How can one antibody grip both a helical surface, where glutamates lie among greasy side chains, and neighbouring strands that mix hydrophobic, polar and charged groups? That is the problem posed by this site on the bacterial protein colicin.

Target sequence, possibly a single domain: MIENKKKLPDWLRLCASLALLGEIYPNIRMVALKLVNKTLILRYYLDREPTEYDFDSIEVVEMEISSLTTRDEILHSNVECLYSNLPIGKLDYLDGAIYARREYNN

Starting antibody Fv: VH: DVQLVESGGGLVQPGGSRKLSCSASGFTLSKYSMHWVRQAPEKGLEWVAYISKVRDPTYYADTVKGRFTISRDDPKNTLFLQMTSLRSEDTAMYYCVREIRISNDKVMDFWGQGTTLTVSS VL: DIVMTQATSSVPVTPGESVSISCRSSKSVDPEYARRFFYWFLQRPGQSPQLLIYRGSTRFSGVPDRFSGSGSGTAFTLTISRLEAEDVGVYYCMQSQQNPYTFGAGTKLELK

Folding the sequences together gives this model.
């Protein structure tokens, strides 16, 4: 995946960043987005297997993004919670990451 | 056992109003997003309305927007579809449908028995 | 809106044979994600629709392995091997890739 940050629009970066205020918790390693033909994918990479807590939490963020956008911008969205132990630089950040946890371990 | 039982259909004149109910049992309705889907011989299956489990935002098909309202009463474990300004093309069997999450996927896993609405003079 | 087209409205069948049902979408928002938001439902006579396949090819719980889904992009197929009499009914495809969710018109399987 090359550095193609032109895929993630500035308005979406802003909306998603606002939606994440107060919603980040230690287990989230990266929050990545994909937007294709007004369909949004919101993805969390976690440092443990997903639980209902994680799905409930990501769905709150999904709803907040929806409340900040219009049907001309987003017509549908879906969420993903994935466990990964890969180095953070190896994670697929889709159209762009809007949060990445600082990682020291090795 | 999971059950969804719709009621409130029947014969209504054009321009009339009707409120459909869907009684849920065997699960807590407020923990799930819910849909109304209708089925007519001429149009087949058509998604009508959706209420999200996350703070209850609602969404509607353009064909019913402004005329239909989805809502729920969580203490009574009941979903509703309030319909106004009914037209002949609203004639259909109306299904109450549960949405569940399987890992990262959402599916319409359980459909009620349906209730028939007929809009005719 | 994404239009789901099931070109065949009815297929006469005999128990024990294999049959395939096709569905095409009018567009794919993202070809890699199209099959993920693709579903098959069965409606037996006098019953409500029931989920058979989600993610284009994953069988829902309790669905026999004689049902299989395949396809990608805009073209999807449901295959029923060793068809049983109870498999008669109307098969619908659906997409949830984009609102509004849309269904195909259905393909009816009938005993000869």
């Amino acid at each position: 995946m090359i550095e193609n940050k032109k895929k993630l629009p500035d308005w979406l970066r802003l909306c998603a960043s606002l939606a994440l205020l107060g919603e980040i918790y230690p287990n989230i390693r990266m929050v990545a987005l994909k937007l294709v033909n007004k369909t949004l994918i919101l993805r969390y990479y976690l440092d443990r297997e997903p639980t209902e807590y994680d799905f409930d939490s990501i769905e709150v963020v999904e709803m907040e993004i929806s409340s900040l956008t219009t049907r001309d911008e987003i017509l549908h969205s879906n969420v993903e919670c994935l466990y990964s132990n890969l180095p953070i630089g190896k994670l697929d950040y889709l159209d762009g990451a809007i949060y990445a946890r600082r990682e020291y371990n090795n | 056992d999971v059950q969804l039982v719709e009621s409130g259909g029947g014969l209504v004149q054009p321009g009339g109003s009707r409120k459909l109910s869907c009684s849920a049992s065997g699960f807590t309705l407020s923990k799930y997003s819910m849909h109304w889907v209708r089925q007519a011989p001429e149009k087949g299956l058509e998604w009508v309305a959706y209420i999200s489990k996350v703070r209850d935002p609602t969404y509607y098909a353009d064909t019913v927007k402004g005329r239909f309202t989805i809502s729920r009463d969580d203490p009574k474990n009941t979903l509703f579809l309030q319909m106004t300004s009914l037209r002949s093309e609203d004639t259909a069997m109306y299904y109450c449908v549960r949405e569940i999450r399987i890992s990262n996927d959402k599916v319409m896993d359980f459909w009620g028995q349906g209730t028939t609405l007929t809009v005719s003079s | 809106d994404i239009v789901m087209t099931q070109a065949t409205s009815s297929v006469p069948v005999t128990p024990g044979e294999s049959v395939s049902i096709s569905c095409r979408s009018s567009k794919s928002v993202d070809p890699e994600y199209a099959r993920r938001f693709f579903y098959w439902f069965l409606q037996r006579p006098g019953q409500s629709p029931q989920l058979l396949i989600y993610r284009g090819s994953t069988r829902f719980s309790g669905v026999p392995d004689r049902f299989s889904g395949s396809g990608s992009g805009t073209a999807f197929t449901l295959t029923i091997s060793r068809l049983e009499a109870e498999d008669v009914g109307v098969y619908y495809c659906m997409q949830s890739q984009q609102n509004p969710y849309t269904f195909g018109a259905g393909t009816k399987l009938e005993l000869k």

All structures and outcomes here come from a model's predictions, not from measurements. Antibody residues carry H: for the heavy chain or L: for the light, target residues have no prefix, and numbering is sequential along each chain. Each candidate is compared with the baseline, the best design so far.

## Candidate 1

Q: What follows from L:V29I, L:F37N and L:Q98F? L:Val29 rests against Val36, L:Phe37 against Ile41 and Asn78, and both L:Val29 and L:Gln98 hydrogen-bond to Asn37.

A: The swaps are predicted to destabilize the complex and are dropped. All three new residues merely graze the target, so lost packing and hydrogen bonds probably share the blame.

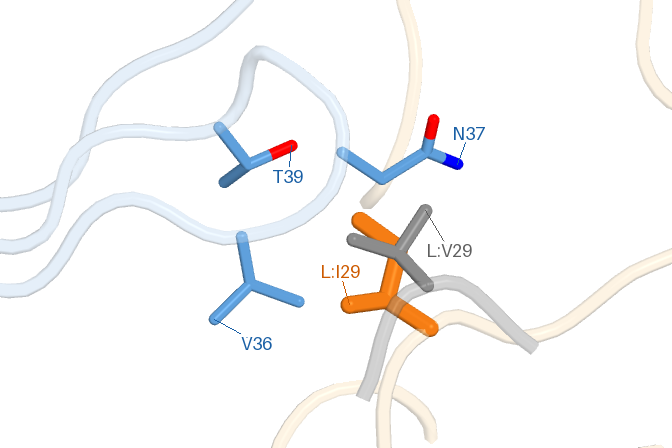
L:V29I near Val36, Asn37 and Thr39, with the old side chain gray, the new one orange and target residues blue. Only one of the repeated predictions is pictured each time, with dashes for its possible hydrogen bonds; some don't hold up in repeat predictions, and the text doesn't count them.

## Candidate 2

Q: How do H:R55Y, H:K106Y and L:Q97H fare? H:Arg55 touches Met63 and pairs with Glu64, H:Lys106 pairs with Glu59, and L:Gln97 brushes Thr39 and His76.

A: Strong destabilization is predicted, so the baseline stays. No reliable pose emerges, but removing two positive charges facing glutamates may contribute.

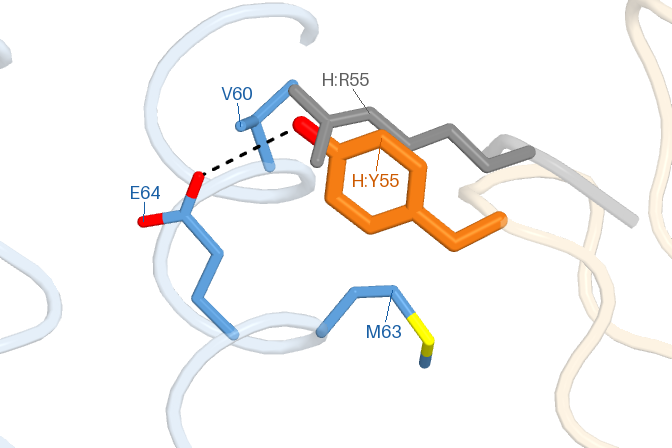
H:R55Y beside Val60, Met63 and Glu64.

## Candidate 3

Q: What about H:R55I, H:S103V and L:Y33L? H:Arg55 contacts Met63 and Glu64, H:Ser103 skims Phe55, and L:Tyr33 lies against Lys34 and Ile41 while hydrogen-bonding to Arg43.

A: Predicted stability is about unchanged, and the swaps are not kept. H:Ile55 still meets Met63, H:Val103 skims Phe55, and L:Leu33 covers Val36 and Ile41. Salt bridges from H:55 and H:Lys106 disappear, suggesting that they are dispensable or that hydrophobic contact compensates.

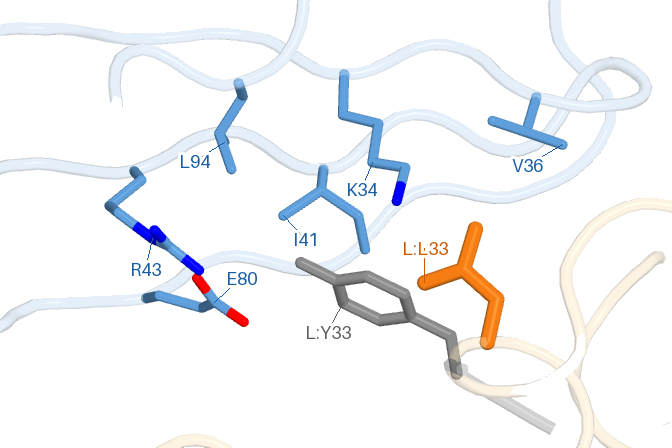
L:Y33L among Lys34, Val36, Ile41 and Arg43.

## Candidate 4

Q: What do L:Q97Y and L:N99L do in CDR-L3? L:Gln97 hardly reaches Thr39 and His76, while L:Asn99 touches His76 and hydrogen-bonds to the Leu75 backbone.

A: The pair is predicted to stabilize the complex, making this the baseline. L:Tyr97 lies against Thr39 and hydrogen-bonds to the Val36 backbone, and L:Leu99 keeps the His76 contact. Fuller coverage of the strands plausibly helps, though neither swap is tested alone.

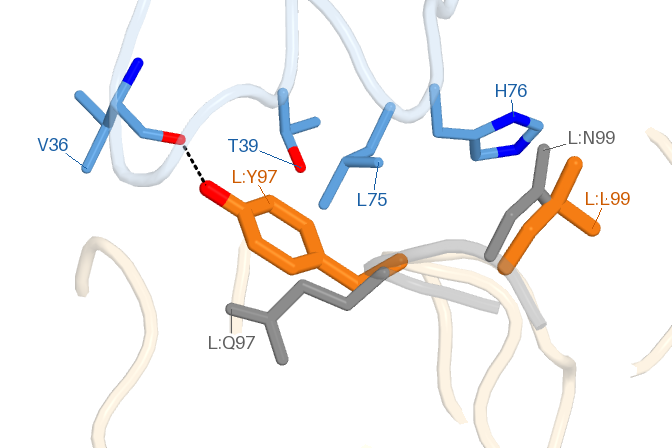
L:Q97Y and L:N99L with Val36, Thr39, Leu75 and His76.

## Candidate 5

Q: What happens with H:V54I, H:R101N and H:S103Y? H:Val54 sits against Glu59, Val60 and Met63. In CDR-H3, H:Arg101 pairs with Glu52 and Glu59 and leans on Phe55, which H:Ser103 grazes.

A: This set is predicted to destabilize the complex greatly and is discarded. The antibody cannot be placed with confidence. Losing arginine's charge and reach beside two glutamates is a plausible cause.

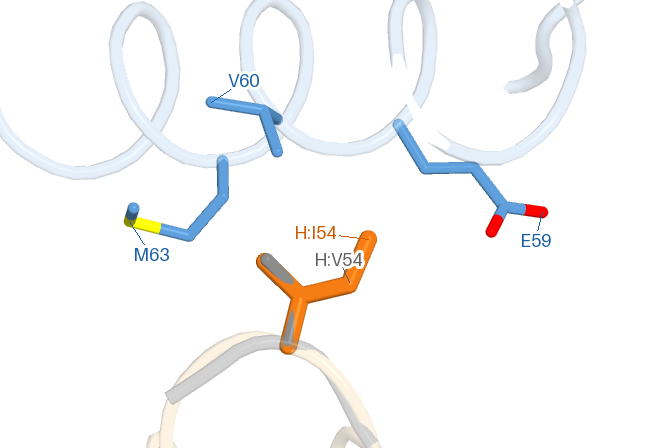
H:V54I near Glu59, Val60 and Met63, with the variant overlaid on the earlier design's pose.

## Candidate 6

Q: How does the complex respond to H:R55S, L:Y33K and L:S96G? H:Arg55 contacts Met63 and Glu64. L:Tyr33 now touches Ile41 and hydrogen-bonds to Arg43 and Glu80, and the L:Ser96 backbone bonds to His76.

A: It is predicted to be much less stable, so the baseline holds. H:Ser55 has no lasting contact, L:Gly96 only brushes His76, and L:Lys33 sits near Arg43. Repulsion between those positive charges probably compounds the losses.

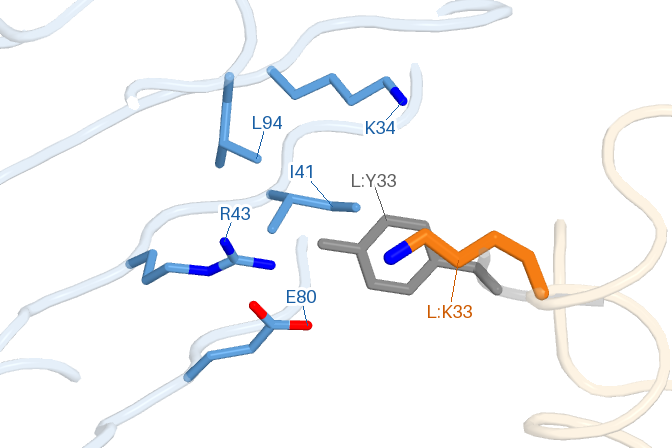
L:Y33K among Lys34, Ile41, Arg43 and Glu80.

## Candidate 7

Q: What comes of H:N104P with L:Y33R? H:Asn104 rests on Phe55 and Glu80 and hydrogen-bonds to the Cys81 backbone, while L:Tyr33 engages Ile41, Arg43 and Glu80.

A: A large predicted destabilization rules the pair out. There is no dependable pose, but proline cannot donate asparagine's hydrogen bond, and arginine may be repelled by Lys34 and Arg43.

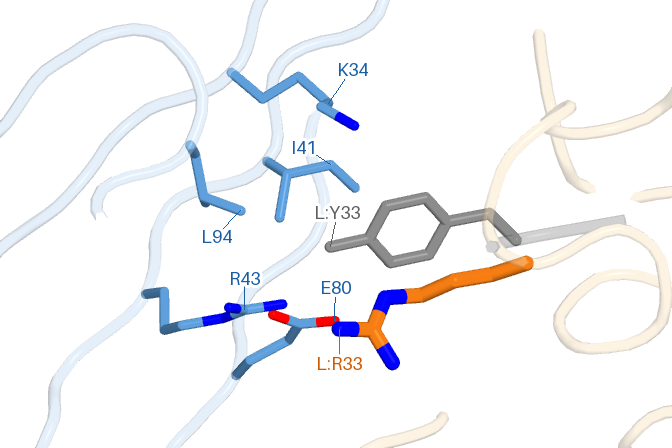
L:Y33R near Lys34, Ile41, Arg43 and Glu80, superimposed on the earlier design's pose.

## Candidate 8

Q: What if CDR-L1 takes L:S28A, L:R36S and L:F37Y? L:Ser28 grazes Asn37, L:Arg36 forms a salt bridge with Glu80, and L:Phe37 covers Ile41 and Asn78.

A: These swaps are predicted to destabilize the complex sharply, and none is kept. L:Ala28 and L:Ser36 make no consistent contact, and L:Tyr37 retains only Asn78. The pose shifts, separating H:Arg55 from Met63 and Glu64, perhaps because the Glu80 bridge helps orient the antibody.

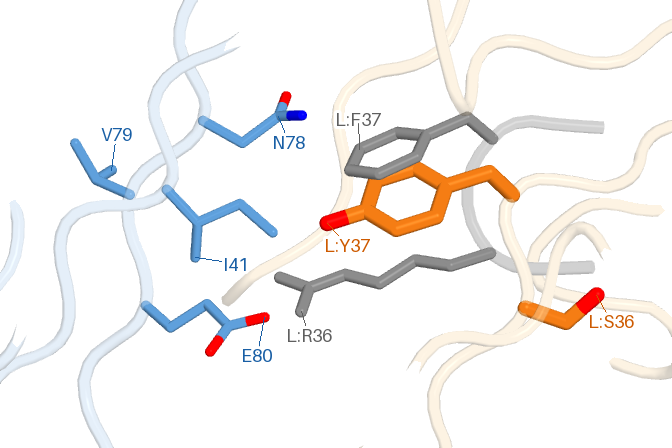
L:F37Y and L:R36S beside Ile41, Asn78 and Glu80.

## Candidate 9

Q: Where do H:R101P, L:Y33W and L:L99D lead? H:Arg101 engages Glu52, Glu59 and Phe55; L:Tyr33 meets Ile41, Arg43 and Glu80; and L:Leu99 touches His76.

A: The prediction is a severely destabilized complex, leaving the baseline in place. Without a trustworthy pose the cause is uncertain, though the loss of H:Arg101 is shared with candidate 5.

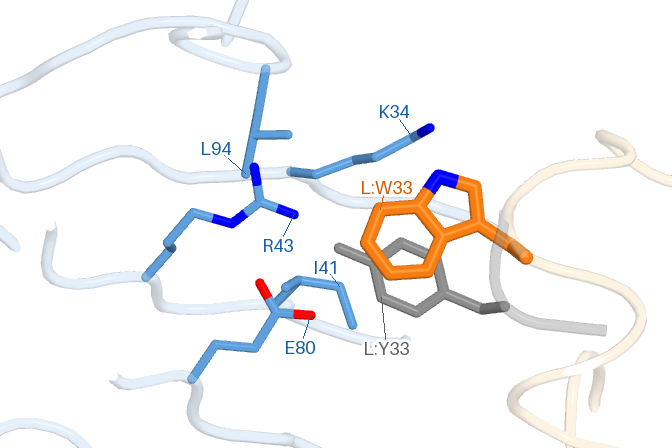
L:Y33W among Lys34, Ile41, Arg43 and Glu80.

## Candidate 10

Q: What is the effect of L:G56A, L:Q98P and L:Y101K? L:Gly56 has no regular target partner, L:Gln98 hydrogen-bonds to Thr39 and the Asn37 backbone, and L:Tyr101 both lies against and hydrogen-bonds to His76.

A: They are predicted to destabilize the complex and are set aside. L:Pro98 just reaches Thr39, neither L:Ala56 nor L:Lys101 holds a contact, and L:Ser96 loses its bond to His76. A looser grip on that histidine may contribute.

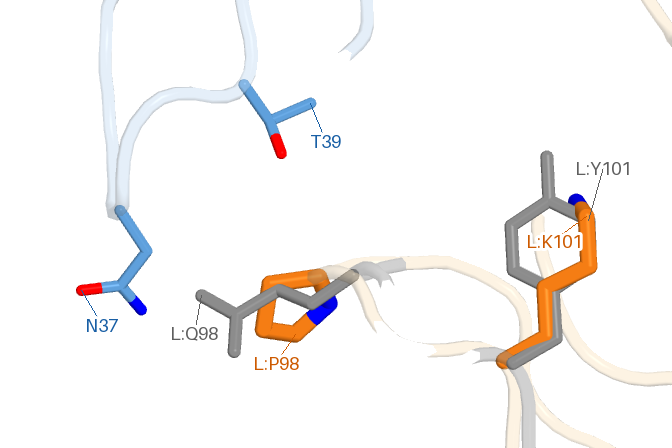
L:Q98P and L:Y101K with Asn37 and Thr39, the old binder overlaid on the new pose.

## Candidate 11

Q: How do the ring-for-ring swaps L:F37Y and L:Y101H compare? L:Phe37 covers Ile41 and Asn78, and L:Tyr101 holds His76.

A: Destabilization is predicted, so the baseline stands. L:Tyr37 gains a hydrogen bond to Asn78 but leaves Ile41, L:His101 scarcely meets His76, and L:Tyr33 loses Glu80. The new bond apparently cannot repay those losses.

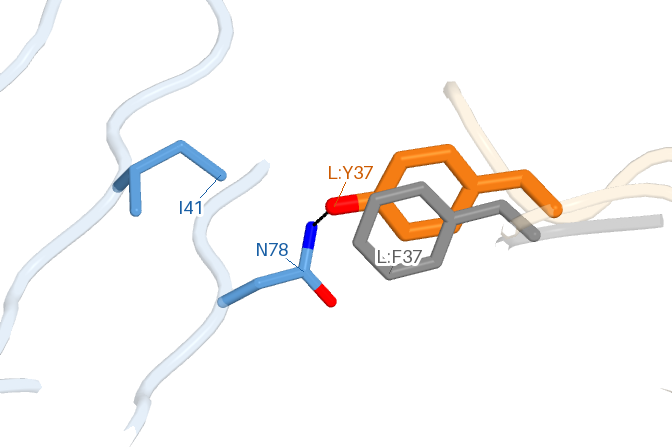
L:F37Y next to Ile41 and Asn78.

## Candidate 12

Q: What results from H:K106Y and L:Y97L? H:Lys106 pairs with Glu59, while L:Tyr97 contacts Thr39 and the Val36 backbone.

A: The pair is predicted to destabilize the complex heavily and is dropped. No convincing pose forms. Leucine lacks tyrosine's hydroxyl, but H:K106Y, shared with candidate 2, is also a suspect.

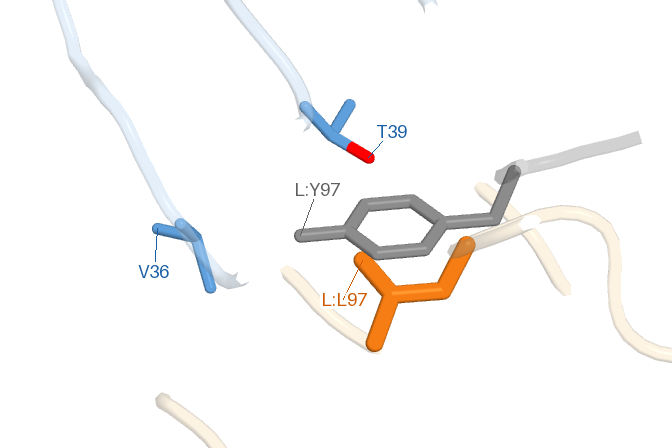
L:Y97L beside Val36 and Thr39.

## Candidate 13

Q: What about H:K106Y with L:F37Y and L:Y97Q? H:Lys106 meets Glu59, L:Phe37 meets Ile41 and Asn78, and L:Tyr97 meets Val36 and Thr39.

A: Predicted stability falls steeply, and the baseline remains. The pose is again unresolved. Since L:Gln97 and L:Tyr37 each occur in designs with defined poses, suspicion of H:K106Y grows.

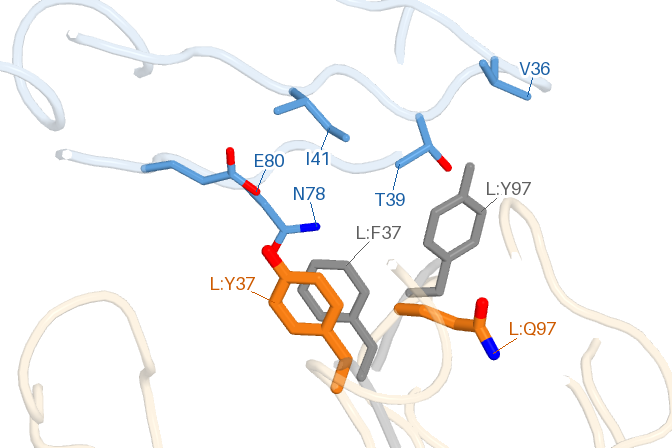
L:Y97Q and L:F37Y with Val36, Thr39, Ile41 and Asn78.

## Candidate 14

Q: How do L:F37N, L:Y97M and L:Q98F behave together? L:Phe37 covers Ile41 and Asn78, L:Tyr97 contacts Val36 and Thr39, and L:Gln98 hydrogen-bonds to Asn37 and Thr39.

A: They are predicted to destabilize the complex and go no further. L:Phe98 settles against Val36, Asn37 and Thr39, but L:Asn37 disengages and L:Met97 makes only glancing contacts. The pose moves, breaking salt bridges to Glu64 and Lys34. Removing the rings at L:37 and L:97 likely outweighs the new packing.

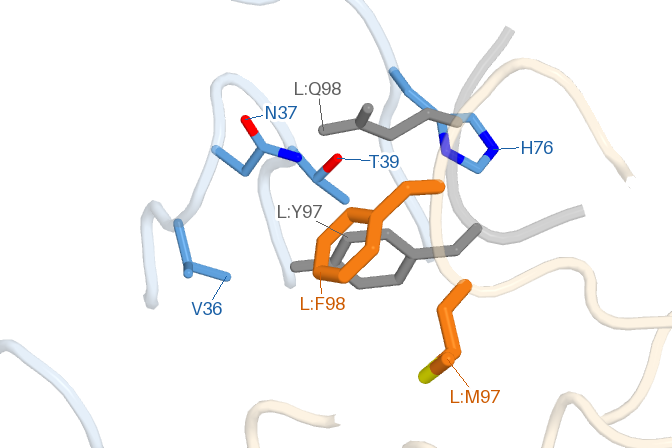
L:Q98F and L:Y97M near Val36, Asn37, Thr39 and His76.

## Candidate 15

Q: What follows from H:V54I, L:Y97F and L:Q98F? H:Val54 touches Glu59, Val60 and Met63; L:Tyr97 contacts Val36 and Thr39; and L:Gln98 bonds to Asn37 and Thr39.

A: This combination is predicted to stabilize the complex and becomes the baseline. L:Phe97 spans Val36, Thr39 and Ile41, with its backbone hydrogen-bonding to Thr39. L:Phe98 also covers Val36, L:Leu99 gains Leu75, and H:Ile54 keeps Glu59 and Met63. Burying hydrophobic strand surface probably repays the lost side-chain hydrogen bonds, although no single swap can be credited.

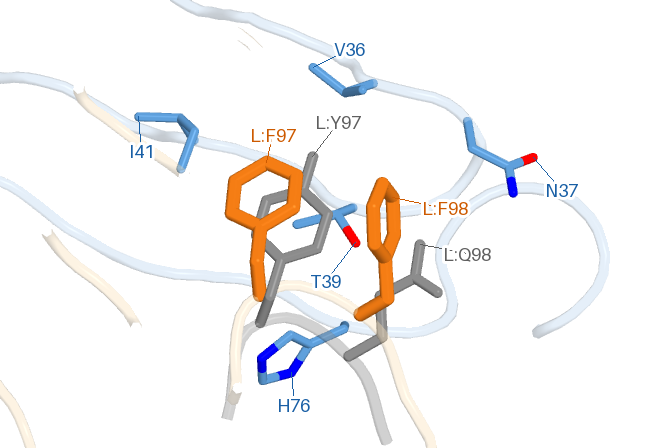
L:Y97F and L:Q98F with Val36, Asn37, Thr39, Ile41 and His76.

## The resulting design

Candidate 15 is the overall best, differing from the start by H:V54I, L:Q97F, L:Q98F and L:N99L. Its complex is predicted to be far more stable than the starting one, with moderate confidence in the modelled interface.

Final sequence: VH: DVQLVESGGGLVQPGGSRKLSCSASGFTLSKYSMHWVRQAPEKGLEWVAYISKIRDPTYYADTVKGRFTISRDDPKNTLFLQMTSLRSEDTAMYYCVREIRISNDKVMDFWGQGTTLTVSS VL: DIVMTQATSSVPVTPGESVSISCRSSKSVDPEYARRFFYWFLQRPGQSPQLLIYRGSTRFSGVPDRFSGSGSGTAFTLTISRLEAEDVGVYYCMQSFFLPYTFGAGTKLELK

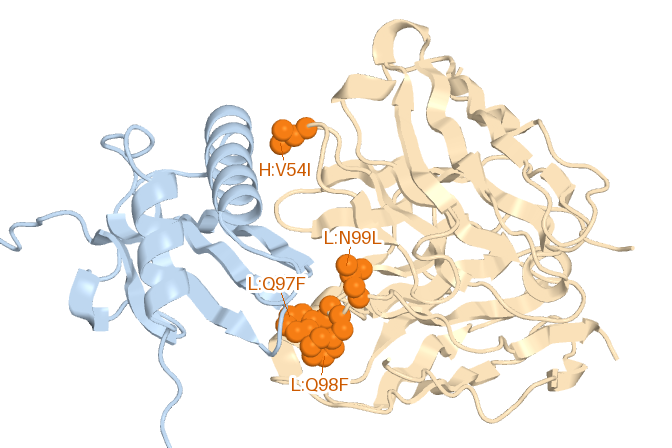
The whole final complex, with the target pale blue, the binder pale orange and side chains that differ from the start as orange spheres.

## What this target wants

On the strands, the predictions favor a hydrophobic CDR-L3: phenylalanines at L:97 and L:98 around Val36, with L:Leu99 and L:Tyr101 around Leu75 and His76. They also favor keeping L:Phe37 on Asn78 and an uncharged residue at L:33 against Ile41, either tyrosine or, in one combination, leucine.

Around that patch, they favor complementary charges: H:Lys53 and H:Arg101 at Glu59, L:Arg36 at Glu80, and L:Asp30 at Lys34. H:Asn104 bonds to the Cys81 backbone, and a branched aliphatic residue at H:54 covers Met63.

The predictions disfavor positive charge at L:33, more polar replacements for L:Phe37, tyrosine at H:106, and the loss of H:Arg101, H:Asn104, L:Arg36 or L:Tyr101. Because every candidate combines swaps, each of these preferences remains an inference.